Nanobody variants against a peptidylprolyl isomerase

A tryptophan, set in a helix among aromatic and aliphatic neighbours, marks the binding site on this target, a peptidylprolyl isomerase. All structures and outcomes here are computed predictions that have not been verified by measurement.

Target sequence: MKILAPLLAAAVSFSHLASATGLEIDYLTPAIECSRKTKKGDNIEVHYRGTLQETGKEFDSSYSRGNPLPFQLGAGRVIKGWDEGLVDMCIGEKRRLTIPPDMGYGERAVGPIPGNSVLVFETELMGIKGVKKDEL

Starting nanobody: EVQLVESGGGLVQPGGSLTLSCAASGFSVSDYSMAWYRQAPGKKRELVAGIFRGDPTNYDDSVKGRFTISRDNAKNSVYLQMNSLRAEDTAVYYCARLDLIKVGDDNFVWGQGTLVTVSS

Structure prediction before any mutation:
């Protein structure tokens, strides 16, 4: 007796993300249990690569400089999409943040970045101050 | 120490050409998006041209076809070639490095500026 495998169509990944109305978070690493996740108030270090959604053009990267960006999460030190999108994150986790203009730079152009840009950041949590890698 | 030093400004006739240079120190220009801004007397500082980290460029509509931004990674410098200059191009020209993740007043590192005067 031969069982036909179901022809479940591969989910077609539609990458039409131009009209995101809020912060969109894609989890790029598998779900991992860790004992310490980020919370607002933490001093964290993040590697990132930033691109414009409309053109795919890269405008910034910490990887090329070799040093992750240190900042206090949830303190308004970085754009709102980062303060909201990097909570509850394990060390070593990667996320892609698709950030609408009102959580990024808004309607005003910033150098070569047009006003009303949707920003795409691939982020990687490198550390939380006071937390050793071995304690994961 | 991060610094941007502009040079090459001066007096030029309408229709003339001028090349501005921006020498960077304390960082590599290849690692950042860079821009030229200008500020005319009594006006706000305005974008002239930008260059993305991967070399794509954009321009204000008022300078398209006349101005070209470029970067030389070996000299750690950014340039603005200005052709077909007009009186309305008279301004102090500033080189800028974008610090894009920060919020508030410090999205940029600025140079001191170089004056361009277009006068017959």
């Amino acid at each position: 007796m031969k069982i036909l495998a179901p022809l479940l169509a591969a989910a077609v990944s539609f990458s039409h993300l131009a009209s995101a109305t809020g912060l969109e978070i894609d989890y790029l690493t598998p779900a991992i249990e860790c004992s310490r996740k980020t919370k607002k108030g933490d001093n964290i270090e993040v590697h990132y690569r930033g691109t414009l959604q409309e053109t795919g053009k890269e405008f910034d990267s910490s990887y090329s400089r070799g040093n992750p960006l240190p900042f206090q999460l949830g303190a308004g030190r970085v754009i709102k999409g980062w303060d909201e999108g990097l909570v509850d994150m394990c060390i070593g986790e990667k996320r892609r943040l698709t950030i609408p203009p009102d959580m990024g730079y808004g309607e005003r152009a910033v150098g070569p970045i047009p006003g009303n840009s949707v920003l795409v950041f691939e982020t990687e949590l490198m550390g939380i101050k006071g937390v050793k890698k071995d304690e994961l | 120490e991060v610094q941007l030093v502009e040079s090459g400004g001066g007096l030029v006739q309408p229709g003339g050409s001028l090349t501005l240079s921006c020498a960077a120190s304390g960082f590599s220009v290849s690692d950042y998006s860079m821009a030229w801004y200008r500020q005319a007397p009594g006006k706000k500082r305005e974008l002239v041209a930008g260059i993305f980290r991967g070399d794509p460029t954009n321009y204000d509509d008022s300078v398209k076809g006349r101005f070209t931004i470029s970067r030389d990674n070996a000299k750690n410098s950014v340039y603005l070639q200005m052709n077909s200059l007009r009186a309305e191009d008279t301004a102090v020209y500033y080189c800028a490095r974008l610090d894009l993740i920060k919020v508030g007043d410090d999205n940029f590192v600025w140079g001191q500026g170089t004056l361009v005067t277009v006068s017959s």

Numbering runs sequentially along each chain, without an antibody scheme. The binder's CDR3 reaches into the pocket around target W82, while CDR1 and CDR2 lie against target K57 to R65 and the loop bearing P112. Each trial alters the template, meaning the best design so far.

Trial 1 makes V103->T in CDR3, where valine rests against target R77, V78 and I79. The change is predicted to be affinity-neutral, and valine stays. Threonine adds hydrogen bonds to the backbone of target G76 and R77, but these may only repay the cost of shedding water.

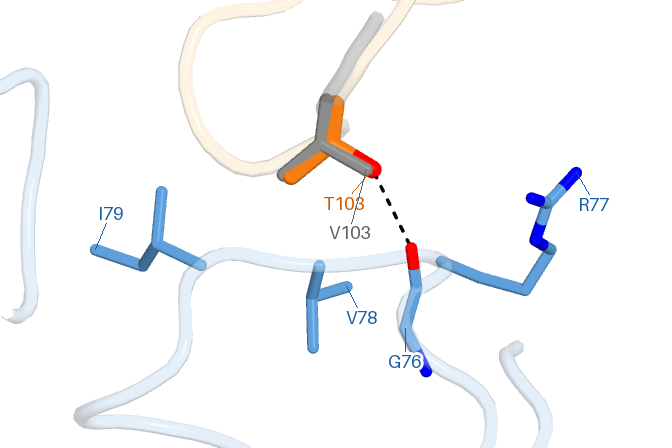
V103->T near target G76, R77, V78 and I79, with the old side chain gray, the new one orange and target residues blue. Only one of the repeated predictions is pictured each time, with dashes for its possible hydrogen bonds; the text follows the consensus of the predictions, so the two can differ.

Trial 2 combines D31->Y/N58->Y/L98->W, one change per CDR. Binder D31 touches target R65, N58 hydrogen-bonds to the backbone of target P112, and L98 lies against target G111 and P112. The variant is expected to bind less avidly than the template and is dropped. No reliable pose emerges. The larger rings may crowd the interface, but none can be blamed individually.

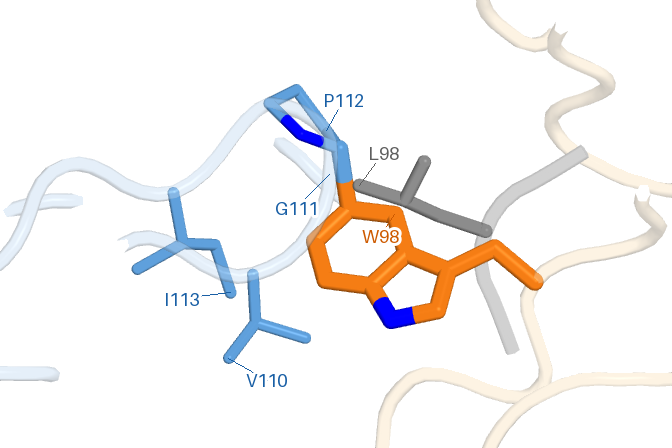
L98->W beside target V110, G111, P112 and I113.

Trial 3 makes A35->H/G50->I/I101->E. Binder A35 in CDR1 and G50 in CDR2 graze target G111 and P112, respectively, while I101 in CDR3 sits among target Y48, L69, V78, W82 and F121. Together the changes produce a predicted loss in binding and are discarded. The binder's placement is uncertain. Burying a charge in a hydrophobic pocket is a plausible cost, though the trial does not isolate it.

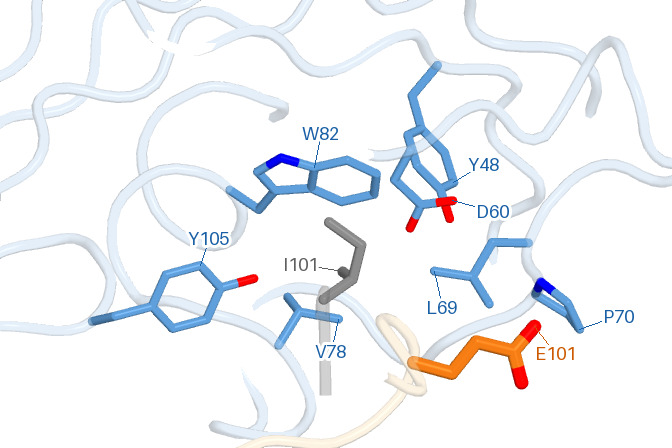
I101->E, laid onto the template's pose, among target Y48, L69, V78, W82 and Y105.

Trial 4 makes I101->V, shortening that same pocket residue by one carbon. The change is modelled as affinity-enhancing and enters the template. Valine gives up target L69 but keeps the other pocket contacts, along with its backbone hydrogen bonds to target I79 and Y105. Binder K102 also replaces L100 as a backbone partner of target Y105, suggesting that the smaller side chain lets the loop settle more comfortably.

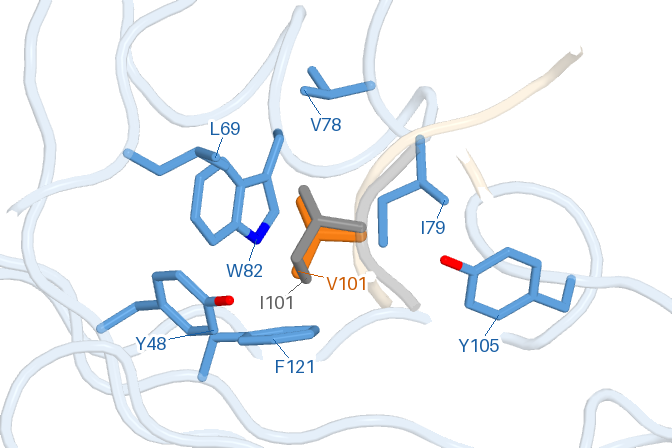
I101->V among target Y48, L69, V78, I79, W82, Y105 and F121.

Trial 5 makes F52->Y in CDR2, where phenylalanine contacts target L52, F59, P112 and I113. The variant is predicted to bind less avidly, so the template stands. Tyrosine trades target I113 for K57 and E58 and hydrogen-bonds to the P112 backbone. Binder K102 loses its bond to target Y105, which may offset those additions.

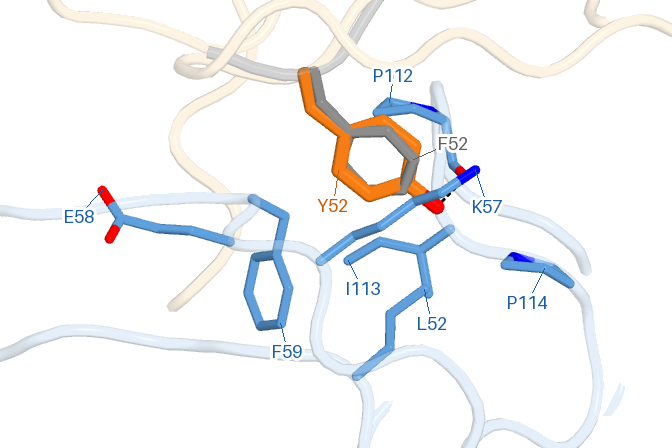
F52->Y near target L52, K57, E58, F59, P112 and I113.

Trial 6 makes K102->D in CDR3, at the lysine whose backbone bonds to target Y105. This produces a large predicted loss in binding, and lysine stays. There is no dependable pose to explain why. Reversing the charge or altering the loop's preferred shape could be responsible.

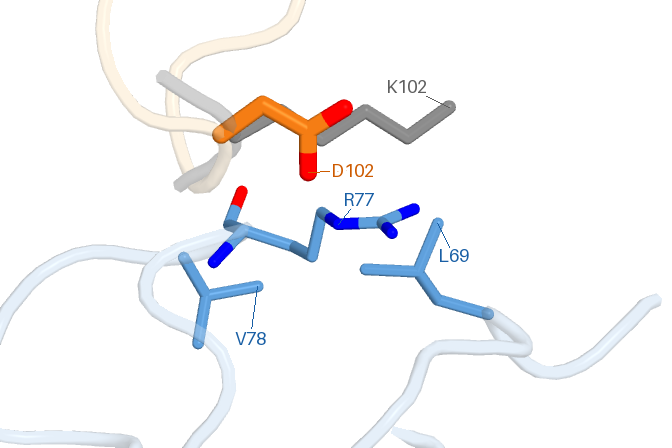
K102->D near target L69, R77 and V78.

Trial 7 makes A35->S, at the CDR1 alanine that brushes target G111. The change is computed to be affinity-reducing and is set aside. Serine makes the same glancing contact, and binder V101 now reaches target L69. These contacts offer no clear explanation.

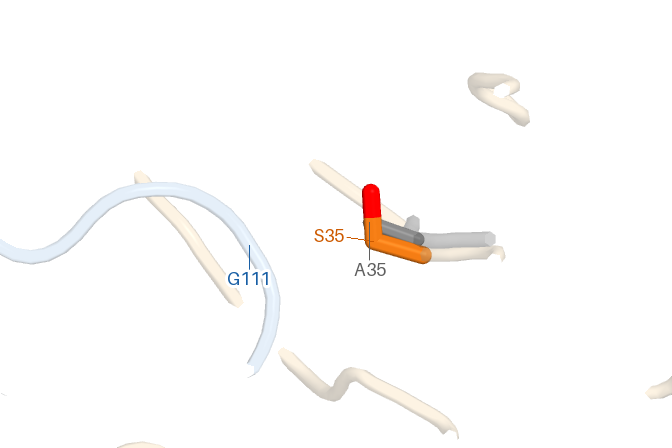
A35->S beside target G111.

Trial 8 makes D31->T in CDR1, where aspartate leans on target R65 and hydrogen-bonds to it through the binder backbone. The variant is expected to bind more avidly and becomes the template. Threonine keeps both interactions, while binder N107 gains a hydrogen bond to target Y105 and binder R53 loses one to target S64. A compact side chain branched at its beta carbon may favor the backbone shape needed here.

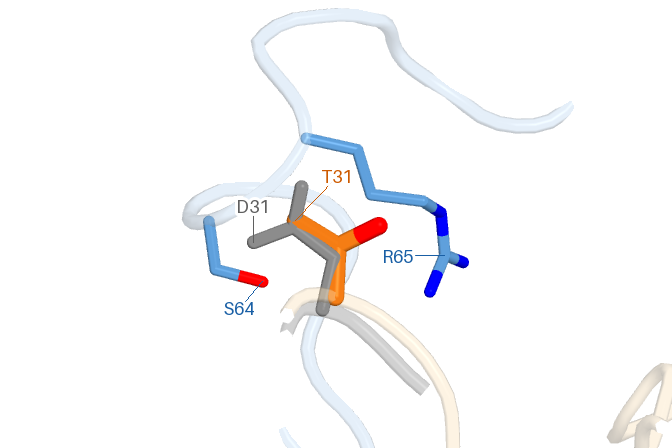
D31->T beside target S64 and R65.

Trial 9 makes V101->W, replacing the valine now nestled against target V78, I79, W82 and F121. It produces a modelled loss in binding, and valine remains. Tryptophan still touches target W82 but exchanges the others for Y48, D60 and L69, and its backbone no longer bonds to target Y105. The ring is probably too large to sit where valine does.

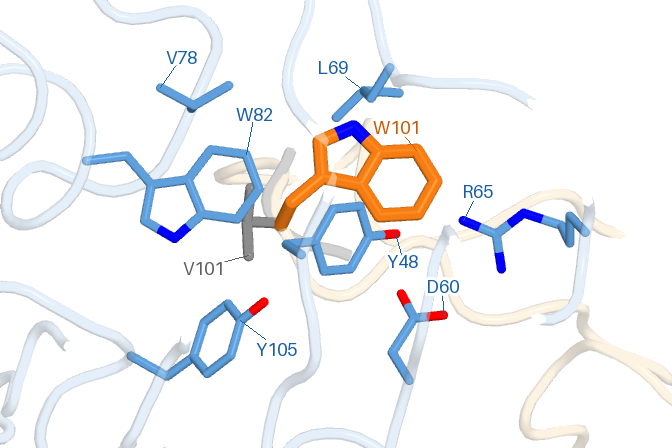
V101->W among target Y48, D60, L69, V78, W82 and Y105.

Trial 10 makes T31->V, at the threonine against target R65. The change is predicted to be affinity-neutral, so threonine stays. Valine keeps the backbone bond and also touches target S64, suggesting that shape matters more than the hydroxyl. The bond from binder N107 to target Y105 disappears at no evident net cost.

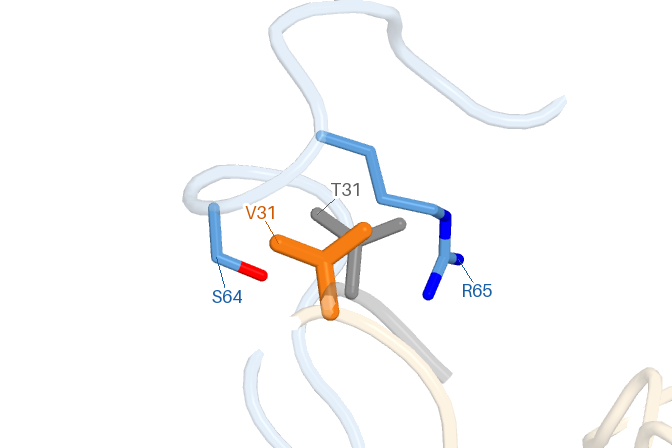
T31->V beside target S64 and R65.

Trial 11 combines T31->G/N58->D/N107->D. Binder T31 contacts target R65, N58 bonds to the backbone of target P112, and N107 in CDR3 bonds to target Y105 and R108. The variant is expected to bind far less avidly and is dropped. Glycine retains only the backbone bond, D58 touches target P112 without a hydrogen bond, and D107 has no lasting contact. Unlike asparagine, a charged aspartate side chain cannot donate hydrogen bonds, which may contribute, although the three effects cannot be separated.

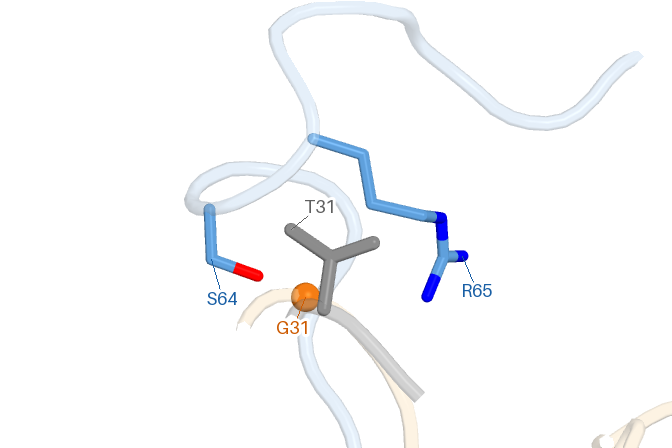
T31->G beside target S64 and R65.

Trial 12 makes T31->W, again replacing the threonine at target R65. It produces a predicted loss in binding and is not kept. Tryptophan lies against target S64 and R65 but forfeits the backbone bond, perhaps because its bulk displaces CDR1.

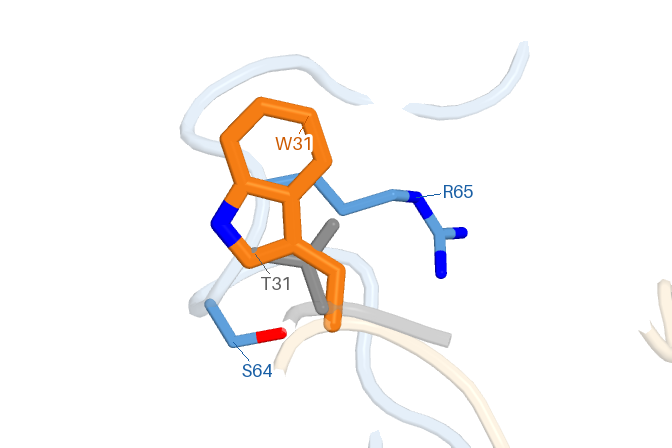
T31->W beside target S64 and R65.

Trial 13 makes V101->I, restoring the starting residue where valine meets target W82 and its neighbours. The change is modelled as affinity-reducing, and valine stays. Isoleucine reaches target Y48 and L69 and keeps both backbone bonds. As in trial 4, the pocket seems to prefer the smaller residue even though the larger touches more of it.

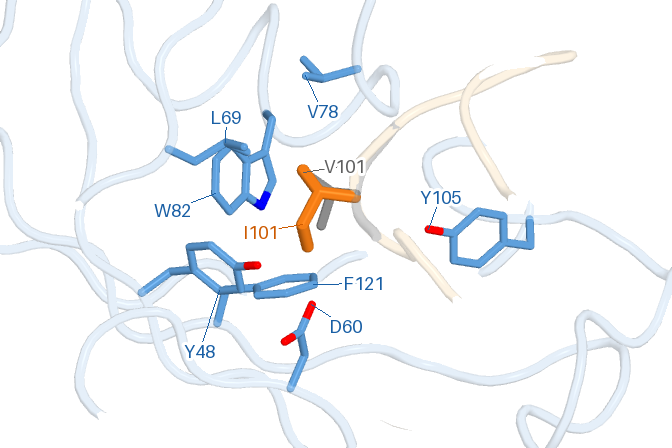
V101->I among target Y48, L69, V78, W82, Y105 and F121.

Trial 14 combines Y32->L/S33->Y/D106->E. In CDR1, Y32 rests on target R65, and S33 bonds to the backbone of target F59 while touching P112. In CDR3, D106 forms a salt bridge with target R77. The variant is predicted to bind far less avidly and is discarded. It cannot be placed with confidence. Tyrosine may not fit the serine's space, but any of the changes could contribute.

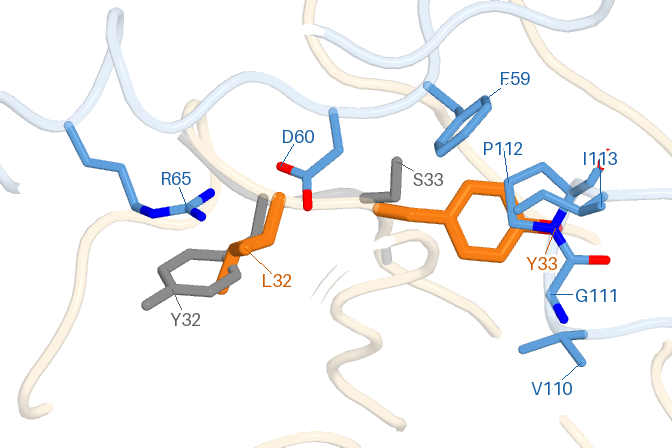
S33->Y and Y32->L, laid onto the template's pose, near target F59, D60, R65 and P112.

Trial 15 makes T31->L, at the threonine that touches and bonds to target R65. This produces a computed loss in binding, and threonine remains. Like tryptophan, leucine contacts target S64 and R65 but loses the backbone bond, consistent with a preference for short, beta-branched residues.

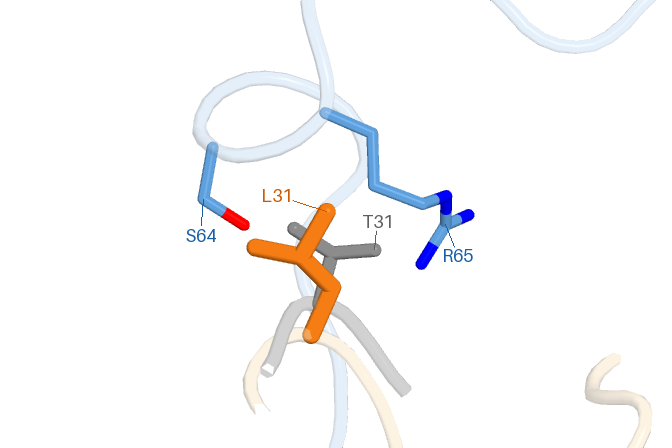
T31->L beside target S64 and R65.

Trial 16 combines M34->V/F52->Y/P56->V. In CDR1, M34 skims target P112. In CDR2, F52 contacts target L52, F59 and P112, and P56 rests on target K57. The combination is predicted to be strongly affinity-enhancing, and all three changes enter the template. Binder V34 has no persistent target contact, and V56 still meets target K57. Binder Y52 hydrogen-bonds to target E58 and lies against E58, F59, D60 and P112, while binder N58 now bonds to the backbone of target G111 and touches P114. Since F52->Y alone is unfavorable in trial 5, its value may depend on its surroundings, but no single change can take the credit.

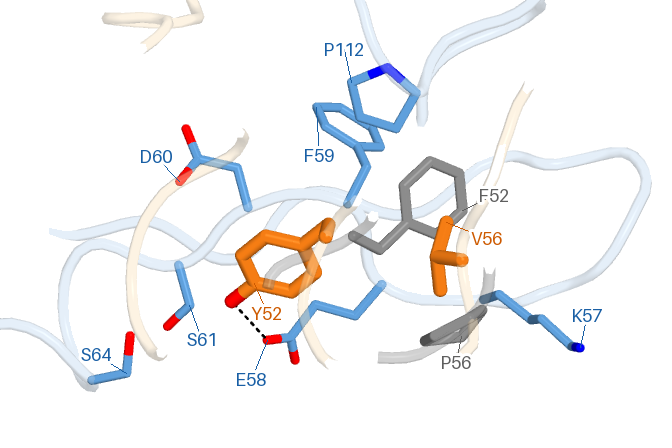
F52->Y and P56->V near target K57, E58, F59, D60 and P112.

Trial 17 makes N107->L in CDR3, where asparagine has no stable target contact in the current template. It produces a predicted gain in binding and is kept. Leucine settles against target Y105 and V110, probably covering a hydrophobic patch that suits an amide less well. Binder L100 also gains a backbone bond to target Y48, and binder D106 a salt bridge with target R77.

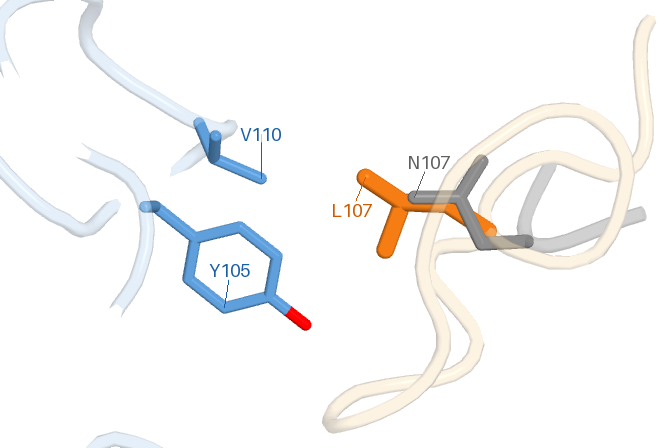
N107->L beside target Y105 and V110.

The best design carries D31->T/M34->V/F52->Y/P56->V/I101->V/N107->L. Its interface is modelled with confidence, and it is predicted to bind far better than the start.

Final nanobody: EVQLVESGGGLVQPGGSLTLSCAASGFSVSTYSVAWYRQAPGKKRELVAGIYRGDVTNYDDSVKGRFTISRDNAKNSVYLQMNSLRAEDTAVYYCARLDLVKVGDDLFVWGQGTLVTVSS

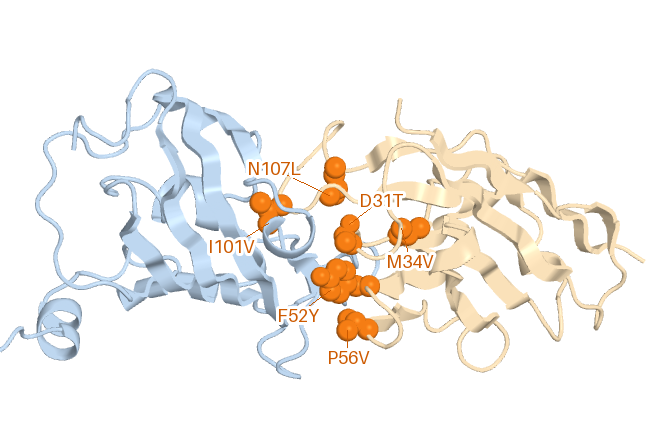
The final complex, with the target pale blue, the binder pale orange and side chains that differ from the start as orange spheres.

The predictions favor a binder whose CDR3 places a compact valine at 101 against target W82, held by backbone bonds to target I79 and Y105. Hydrophobic binder residues L98, L100 and L107 cover the adjoining surface, 103 accepts valine or threonine, and D106 pairs with target R77. In CDR1, the predictions favor threonine or valine at 31, facing target R65, and alanine over serine at 35. Binder V34, Y52 and V56 are supported only as a set, alongside R53 pairing with target E58 and S33 and N58 bonding to the target backbone. They disfavor isoleucine or tryptophan at 101, bulky residues or aspartate at 31, and especially aspartate at 102.